# Fitting a helical minibinder to PurS

How does a binder grip a surface where hydrocarbon and charge sit side by side? This site on bacterial PurS, a subunit of phosphoribosylformylglycinamidine synthase, mixes proline and isoleucine with glutamate, lysine and arginine. Covering the oily groups risks cutting their polar neighbours off from water.

Target sequence: MRYNIRIAVERKKGVADPEGKTIFEALGRLGYEKVKSVRVAKLFDVVINAKNENEAKSVAEEISERVLSNPVIETFTILSISETGDGGNE

Starting binder, our initial baseline: SKGERKMKAAIRKVVDMIKAGEDVNDILIAMGDEAEELEVEYLLEFLNTVEEEAIRFGNLKLAAMIERQFGSLKETAKRILANQ

Predicted complex (target, then binder):
Amino acid sequence: MRYNIRIAVERKKGVADPEGKTIFEALGRLGYEKVKSVRVAKLFDVVINAKNENEAKSVAEEISERVLSNPVIETFTILSISETGDGGNE
Amino acid sequence: SKGERKMKAAIRKVVDMIKAGEDVNDILIAMGDEAEELEVEYLLEFLNTVEEEAIRFGNLKLAAMIERQFGSLKETAKRILANQ
Repeated sequence: MRYNIRIAVERKKGVADPEGKTIFEALGRLGYEKVKSVRVAKLFDVVINAKNENEAKSVAEEISERVLSNPVIETFTILSISETGDGGNE
Repeated sequence: SKGERKMKAAIRKVVDMIKAGEDVNDILIAMGDEAEELEVEYLLEFLNTVEEEAIRFGNLKLAAMIERQFGSLKETAKRILANQ
């Protein structure tokens, strides 16, 4: 089975997000006063071949913790898991 | 200038942590805190200088993680400055 998994990685609450702050300040200089905050996340679209959704999720969680994020500073969120059809090639 | 003095103070603070051999994650958190307080005009010099010092003191793990954690901030700063 082929699974498309969407993963967001962002700074933990309480950890600085200087990129978000920098963008927020730039928007203020441009006159976008209605914008009250900006936070940044990196989005990963990952394709995983797995026997079932539970296995796909387990692989996604492992790579998120070990590779896609720094778990001391960042958190990850699995936004979606979808089966992309059989494809016939596993 | 006030912004330049703030940047130099931020560099000194983080480089002192590198020299003291503090934990990589503690250094990265401090870098984020300092970067959040700097005006965009000083971010590239701050980030590049700290990365160079990490390499000079042999902390290659920190240097790699600076690029991982702050590479997108560098690009965002370049984009903002190019539009000013």

All structures and outcomes here are a model's predictions, plausible but untested by experiment.

## 1. A35F and R68F

Q: Binder Ala35 rests on target Pro18, and binder Arg68 hydrogen-bonds to target Val67's backbone. What if both become phenylalanine?

A: The modelled interface deteriorates sharply, leaving no reliable placement. Crowding or the lost bond could be responsible.

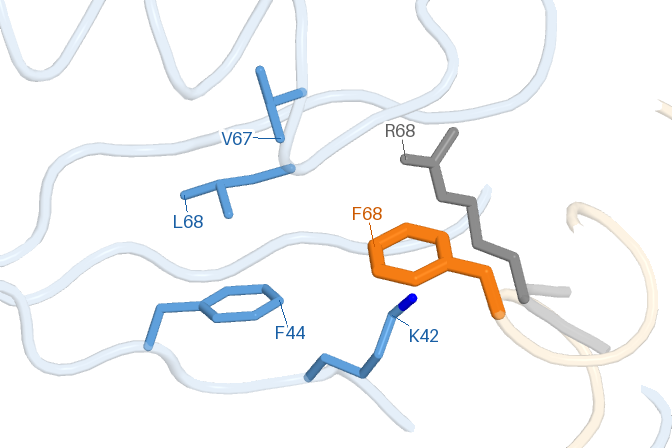
R68F near target Lys42, Phe44, Val67 and Leu68, with the old side chain gray, the new one orange and target residues blue. Dashes in these pictures mark polar contacts in a single prediction; the discussion ignores those that don't recur across predictions.

## 2. V40W and L73M

Q: Binder Val40 touches target Thr22, while binder Leu73 meets target Pro18 and Glu19. How do tryptophan and methionine fare?

A: This mutant badly underperforms in silico and finds no dependable pose. Tryptophan may be too bulky, though neither substitution is isolated.

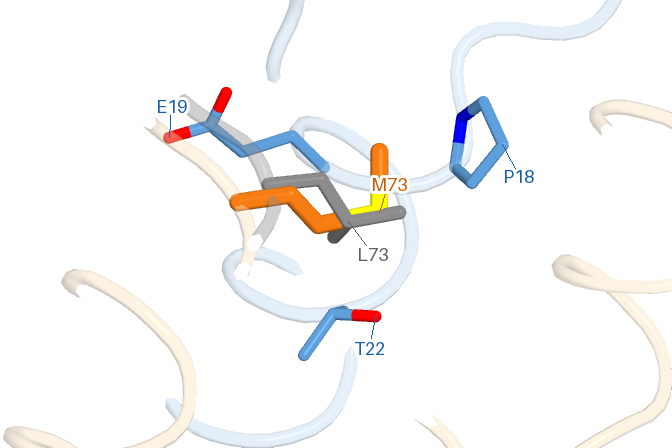
L73M beside target Pro18, Glu19 and Thr22.

## 3. E36N, L43F and L73V

Q: Binder Glu36 touches target Ala16, Pro18 and Lys21, binder Leu43 touches target Thr22, and binder Leu73 covers target Pro18 and Glu19. What follows from replacing all three?

A: The modelled interaction gets much weaker. Binder Phe43 keeps its contact, and the backbones of binder Asn36 and Arg68 bond to target Lys21 and Lys42, respectively. However, both shortened side chains leave target Pro18, a plausible cost.

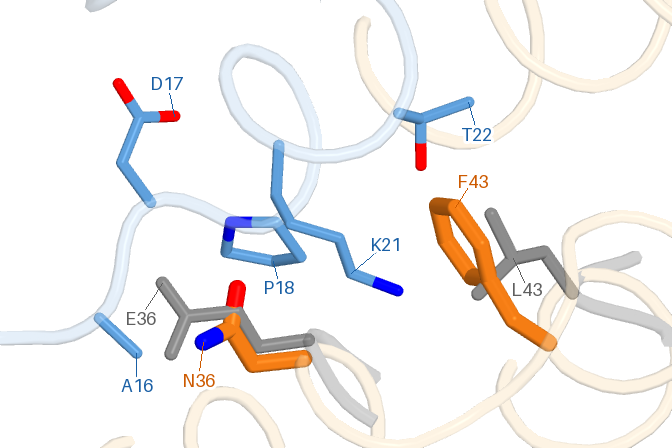
E36N and L43F with target Ala16, Asp17, Pro18, Lys21 and Thr22.

## 4. L73F

Q: What does an aromatic ring do where binder Leu73 meets target Pro18 and Glu19?

A: It underperforms in silico. The ring keeps both contacts and adds target Thr22, so the contacts alone do not explain the decline.

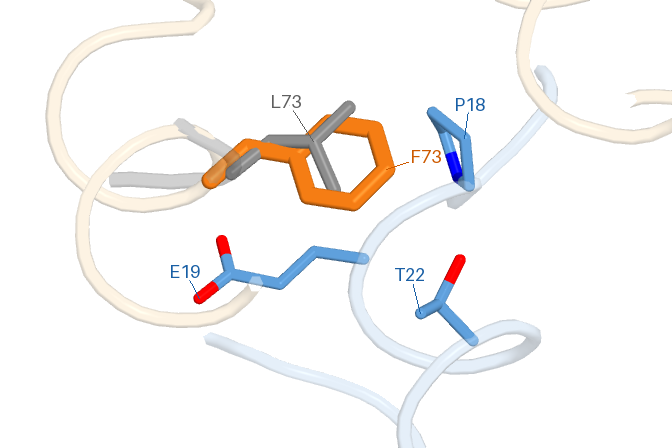
L73F against target Pro18, Glu19 and Thr22.

## 5. S72N, T76H and Q84Y

Q: Binder Ser72 and Thr76 hydrogen-bond to target Glu19, Thr76 also touches target Ile23, and binder Gln84 grazes target Arg29. What do larger polar residues bring?

A: The modelled interface deteriorates severely, with no trustworthy pose. Removing both hydroxyls from the carboxylate is a likely, but unisolated, cause.

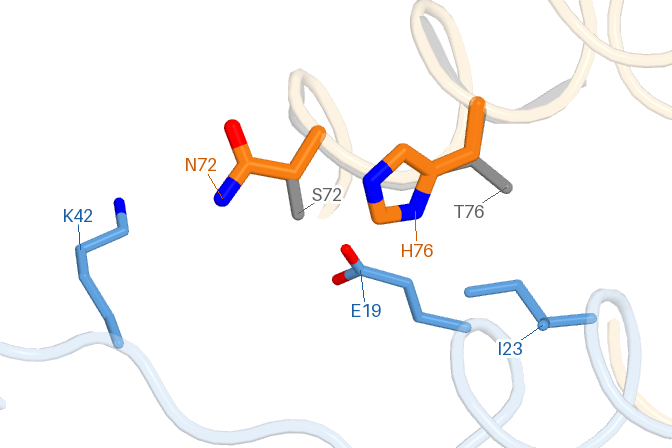
T76H and S72N near target Glu19, Ile23 and Lys42.

## 6. A35K

Q: Binder Ala35 lies against target Pro18. How does lysine do there?

A: The modelled interaction gets far weaker, and placement becomes uncertain. A long, charged chain probably fits poorly where a methyl group sits.

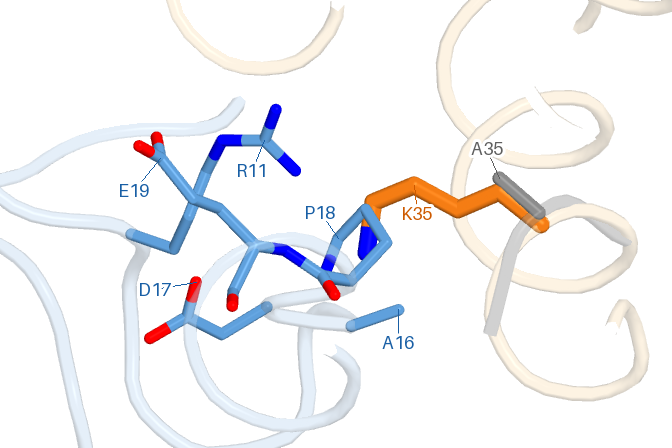
A35K, laid onto the earlier design's pose, with target Arg11, Ala16, Asp17, Pro18 and Glu19.

## 7. T76I

Q: Binder Thr76 bonds to target Glu19 and packs against it and target Ile23. What happens with isoleucine, also branched but nonpolar?

A: The mutant underperforms by a wide margin in silico. Both packing contacts survive but the hydrogen bond goes, suggesting that the carboxylate needs this hydroxyl partner.

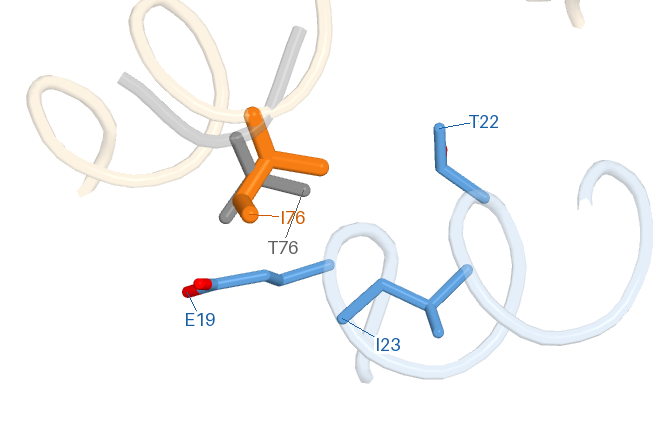
T76I beside target Glu19, Thr22 and Ile23.

## 8. L73Q

Q: Binder Leu73 contacts both target Pro18 and Glu19. How does a polar amide compare?

A: The modelled interface deteriorates greatly, and no convincing pose emerges. Proline's ring probably favors a hydrophobic neighbour.

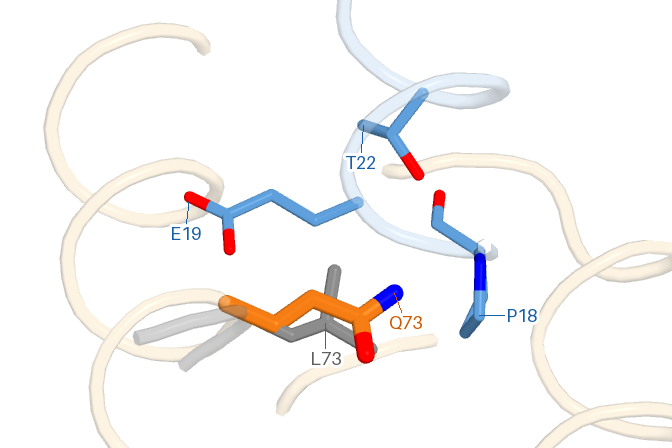
L73Q near target Pro18, Glu19 and Thr22.

## 9. D33Y and F70Y

Q: Binder Asp33 skims target Ala16, and binder Phe70 skims target Arg11 and Pro18. What do two tyrosines change?

A: The modelled interaction stays about level, and the baseline stands. Both tyrosines firm up those contacts, and binder Tyr33 bonds to target Gly14's backbone. Extra contacts need not bring a net gain.

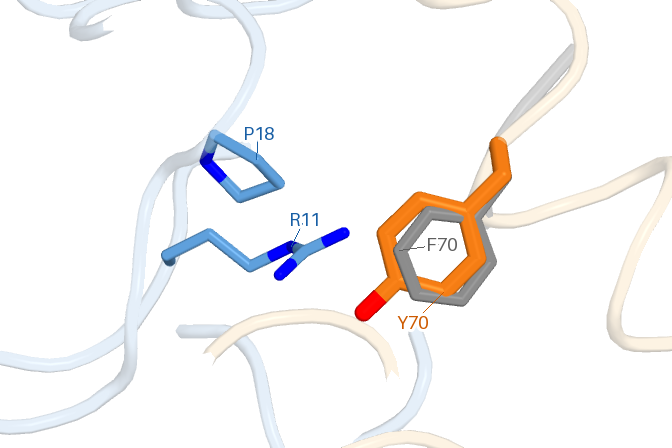
F70Y with target Arg11 and Pro18.

## 10. N25F

Q: Binder Asn25 hydrogen-bonds to target Asn70 and touches target Val72. What if a ring replaces its amide?

A: The modelled interaction weakens drastically, without a settled pose. Phenylalanine cannot make that side-chain bond, which may anchor this end.

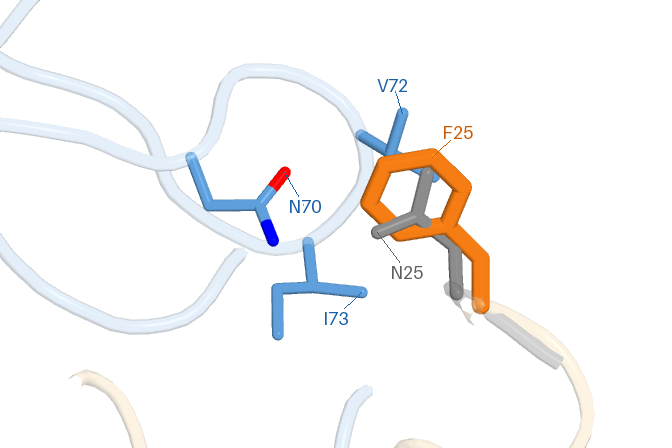
N25F near target Asn70, Val72 and Ile73.

## 11. N25Y and L73K

Q: Tyrosine replaces binder Asn25, next to target Asn70 and Val72, and lysine replaces binder Leu73, over target Pro18 and Glu19. What results?

A: The pair heavily underperforms in silico, with no credible placement. Either the lost amide or a charge against the proline could account for it.

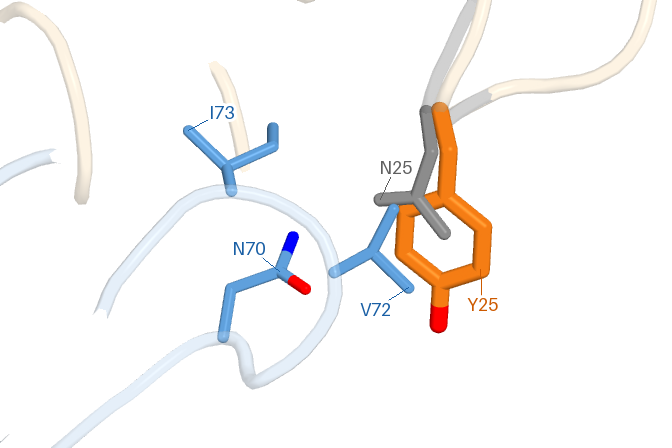
N25Y, laid onto the earlier design's pose, with target Asn70, Val72 and Ile73.

## 12. E36M, L73F and A77V

Q: Binder Glu36 touches target Ala16, Pro18 and Lys21, binder Leu73 touches target Pro18 and Glu19, and binder Ala77 has no stable partner. How do three hydrophobic substitutions fare?

A: The modelled interface improves, making this the baseline. Binder Met36 and Phe73 keep the old contacts and bond through their backbones to target Lys21 and Glu19, respectively. The ring also reaches target Thr22. Binder Val77 makes no steady target contact, and binder Arg68 loses its bond to target Val67.

Since L73F alone underperforms, the gain depends on its companions. Perhaps methionine completes a nonpolar cover over the proline.

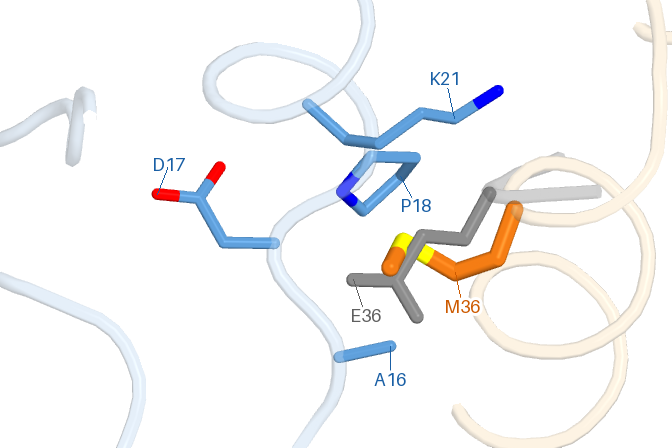
E36M against target Ala16, Asp17, Pro18 and Lys21.

## 13. G32S and D33N

Q: Binder Gly32 brushes target Ala16 and Pro18, and binder Asp33 brushes that same alanine. What do serine and asparagine do?

A: They outperform the baseline in silico, and both carry forward. Binder Ser32 bonds to target Arg11 and packs against target Pro18, while binder Asn33 stays marginal. Serine seems the likelier contributor, though it is not tested alone.

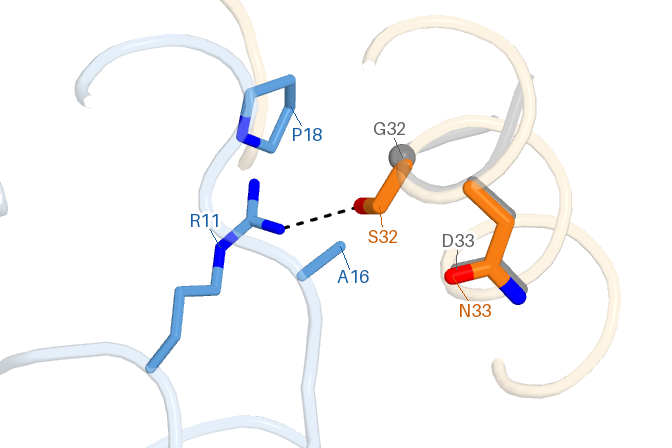
G32S and D33N near target Arg11, Ala16 and Pro18.

## 14. M36I and E39K

Q: Binder Met36 lies along target Ala16, Pro18 and Lys21, and binder Glu39 sits near the like-charged target Glu25. What comes of branching one and reversing the other's charge?

A: The modelled interaction gets weaker. Binder Lys39 finds no steady partner, and binder Ile36 keeps the packing but loses the backbone bond to target Lys21. That loss may outweigh any relief from repulsion.

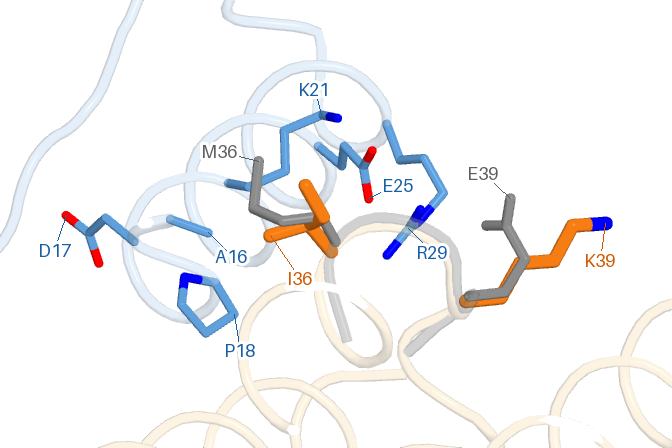
M36I and E39K with target Ala16, Asp17, Pro18, Lys21, Glu25 and Arg29.

## 15. S32T, V40D and R68K

Q: Binder Ser32 meets target Arg11 and Pro18, binder Val40 touches target Thr22, and binder Arg68 lies near target Val67. What is these substitutions' combined effect?

A: The modelled interface deteriorates steeply. Binder Thr32 adds packing, binder Lys68 bonds to target Lys42 and Val67, and binder Ile80 reaches target Ile23. Binder Asp40 forms a salt bridge with target Arg29 but approaches target Glu25.

Meanwhile, binder positions 40 and 43 both leave target Thr22, and binder Gln69 loses its backbone bond to target Arg11. Charge in a nonpolar patch is one suspect.

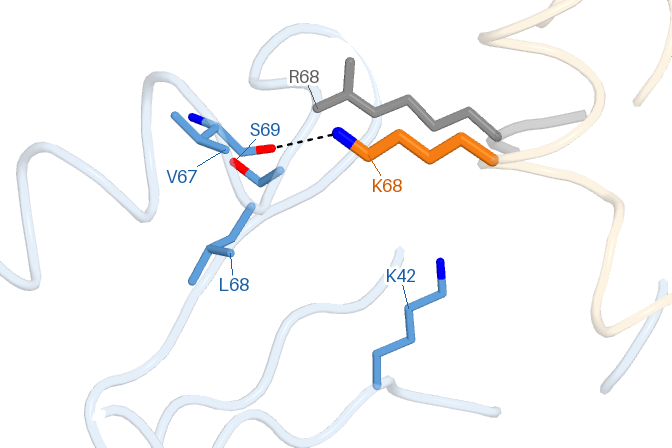
R68K near target Lys42, Val67, Leu68 and Ser69.

## 16. A35E

Q: What if binder Ala35, against target Pro18, becomes acidic?

A: The mutant underperforms in silico. Binder Glu35 keeps the proline contact and bonds through its backbone to target Lys21, but binder Gln69 releases target Arg11. The larger side chain may nudge the helices out of position.

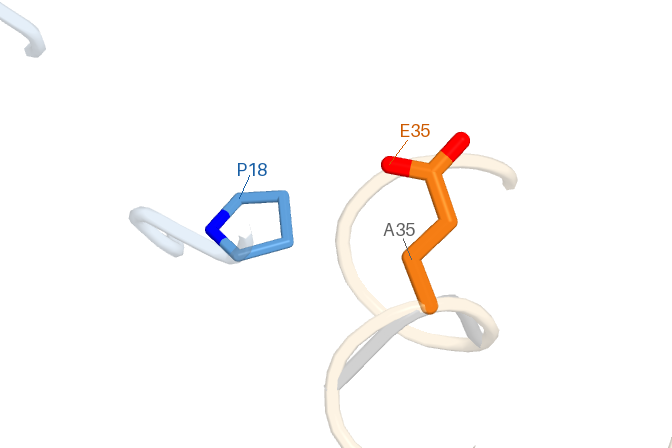
A35E beside target Pro18.

## 17. M65E

Q: Binder Met65 packs against target Asn70. How does a carboxylate compare?

A: The modelled interaction gets stronger, and this mutant becomes the baseline. Binder Glu65 hydrogen-bonds to target Asn70, probably suiting that amide better than methionine does. Binder Gln69 now bonds to target Arg11 by side chain instead of backbone, and touches target Ile73.

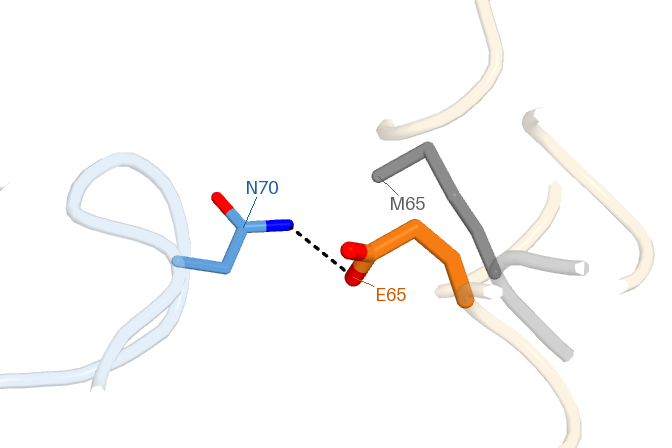
M65E beside target Asn70.

## 18. N25L and L43M

Q: Binder Asn25 engages target Asn70 and Val72, and binder Leu43 rests on target Thr22. What do leucine and methionine offer?

A: The modelled interface deteriorates markedly. Binder Leu25 keeps only the valine contact, binder Met43 scarcely reaches the threonine, and binder Leu28 leaves target Ile73. Both hydrogen bonds to target Asn70 disappear, including binder Glu65's, suggesting an interdependent network.

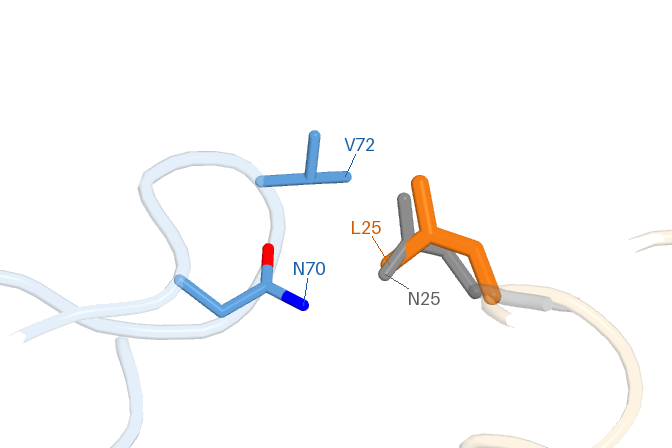
N25L near target Asn70 and Val72.

## What PurS asks of a binder

Mutant 17 is the best design. It carries G32S, D33N, E36M, M65E, L73F and A77V, far outperforms the start in silico, and has a confidently predicted interface.

Final sequence: SKGERKMKAAIRKVVDMIKAGEDVNDILIAMSNEAMELEVEYLLEFLNTVEEEAIRFGNLKLAAEIERQFGSFKETVKRILANQ

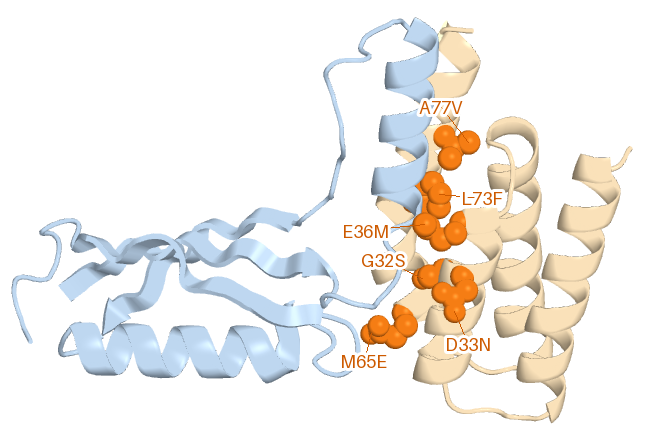
The final complex, with the target pale blue, the binder pale orange and side chains that differ from the start as orange spheres.

The predictions favor nonpolar cover over the target's helix. Binder Ala35, Met36 and Phe73 surround target Pro18, with the phenylalanine favored only alongside its companion substitutions. Binder Val40, Leu43 and Ile80 cover target Thr22. Further along, binder Leu28 and Ile29 pack against target Ile73.

They also favor well-placed polar partners: binder Ser72 and Thr76 for target Glu19, binder Asn25 and Glu65 for target Asn70, and binder Ser32 and Gln69 for target Arg11.

On this computed evidence, avoid enlarging binder Ala35, making binder position 73 polar, or trading the hydrogen bonds of binder Asn25 and Thr76 for hydrophobic bulk.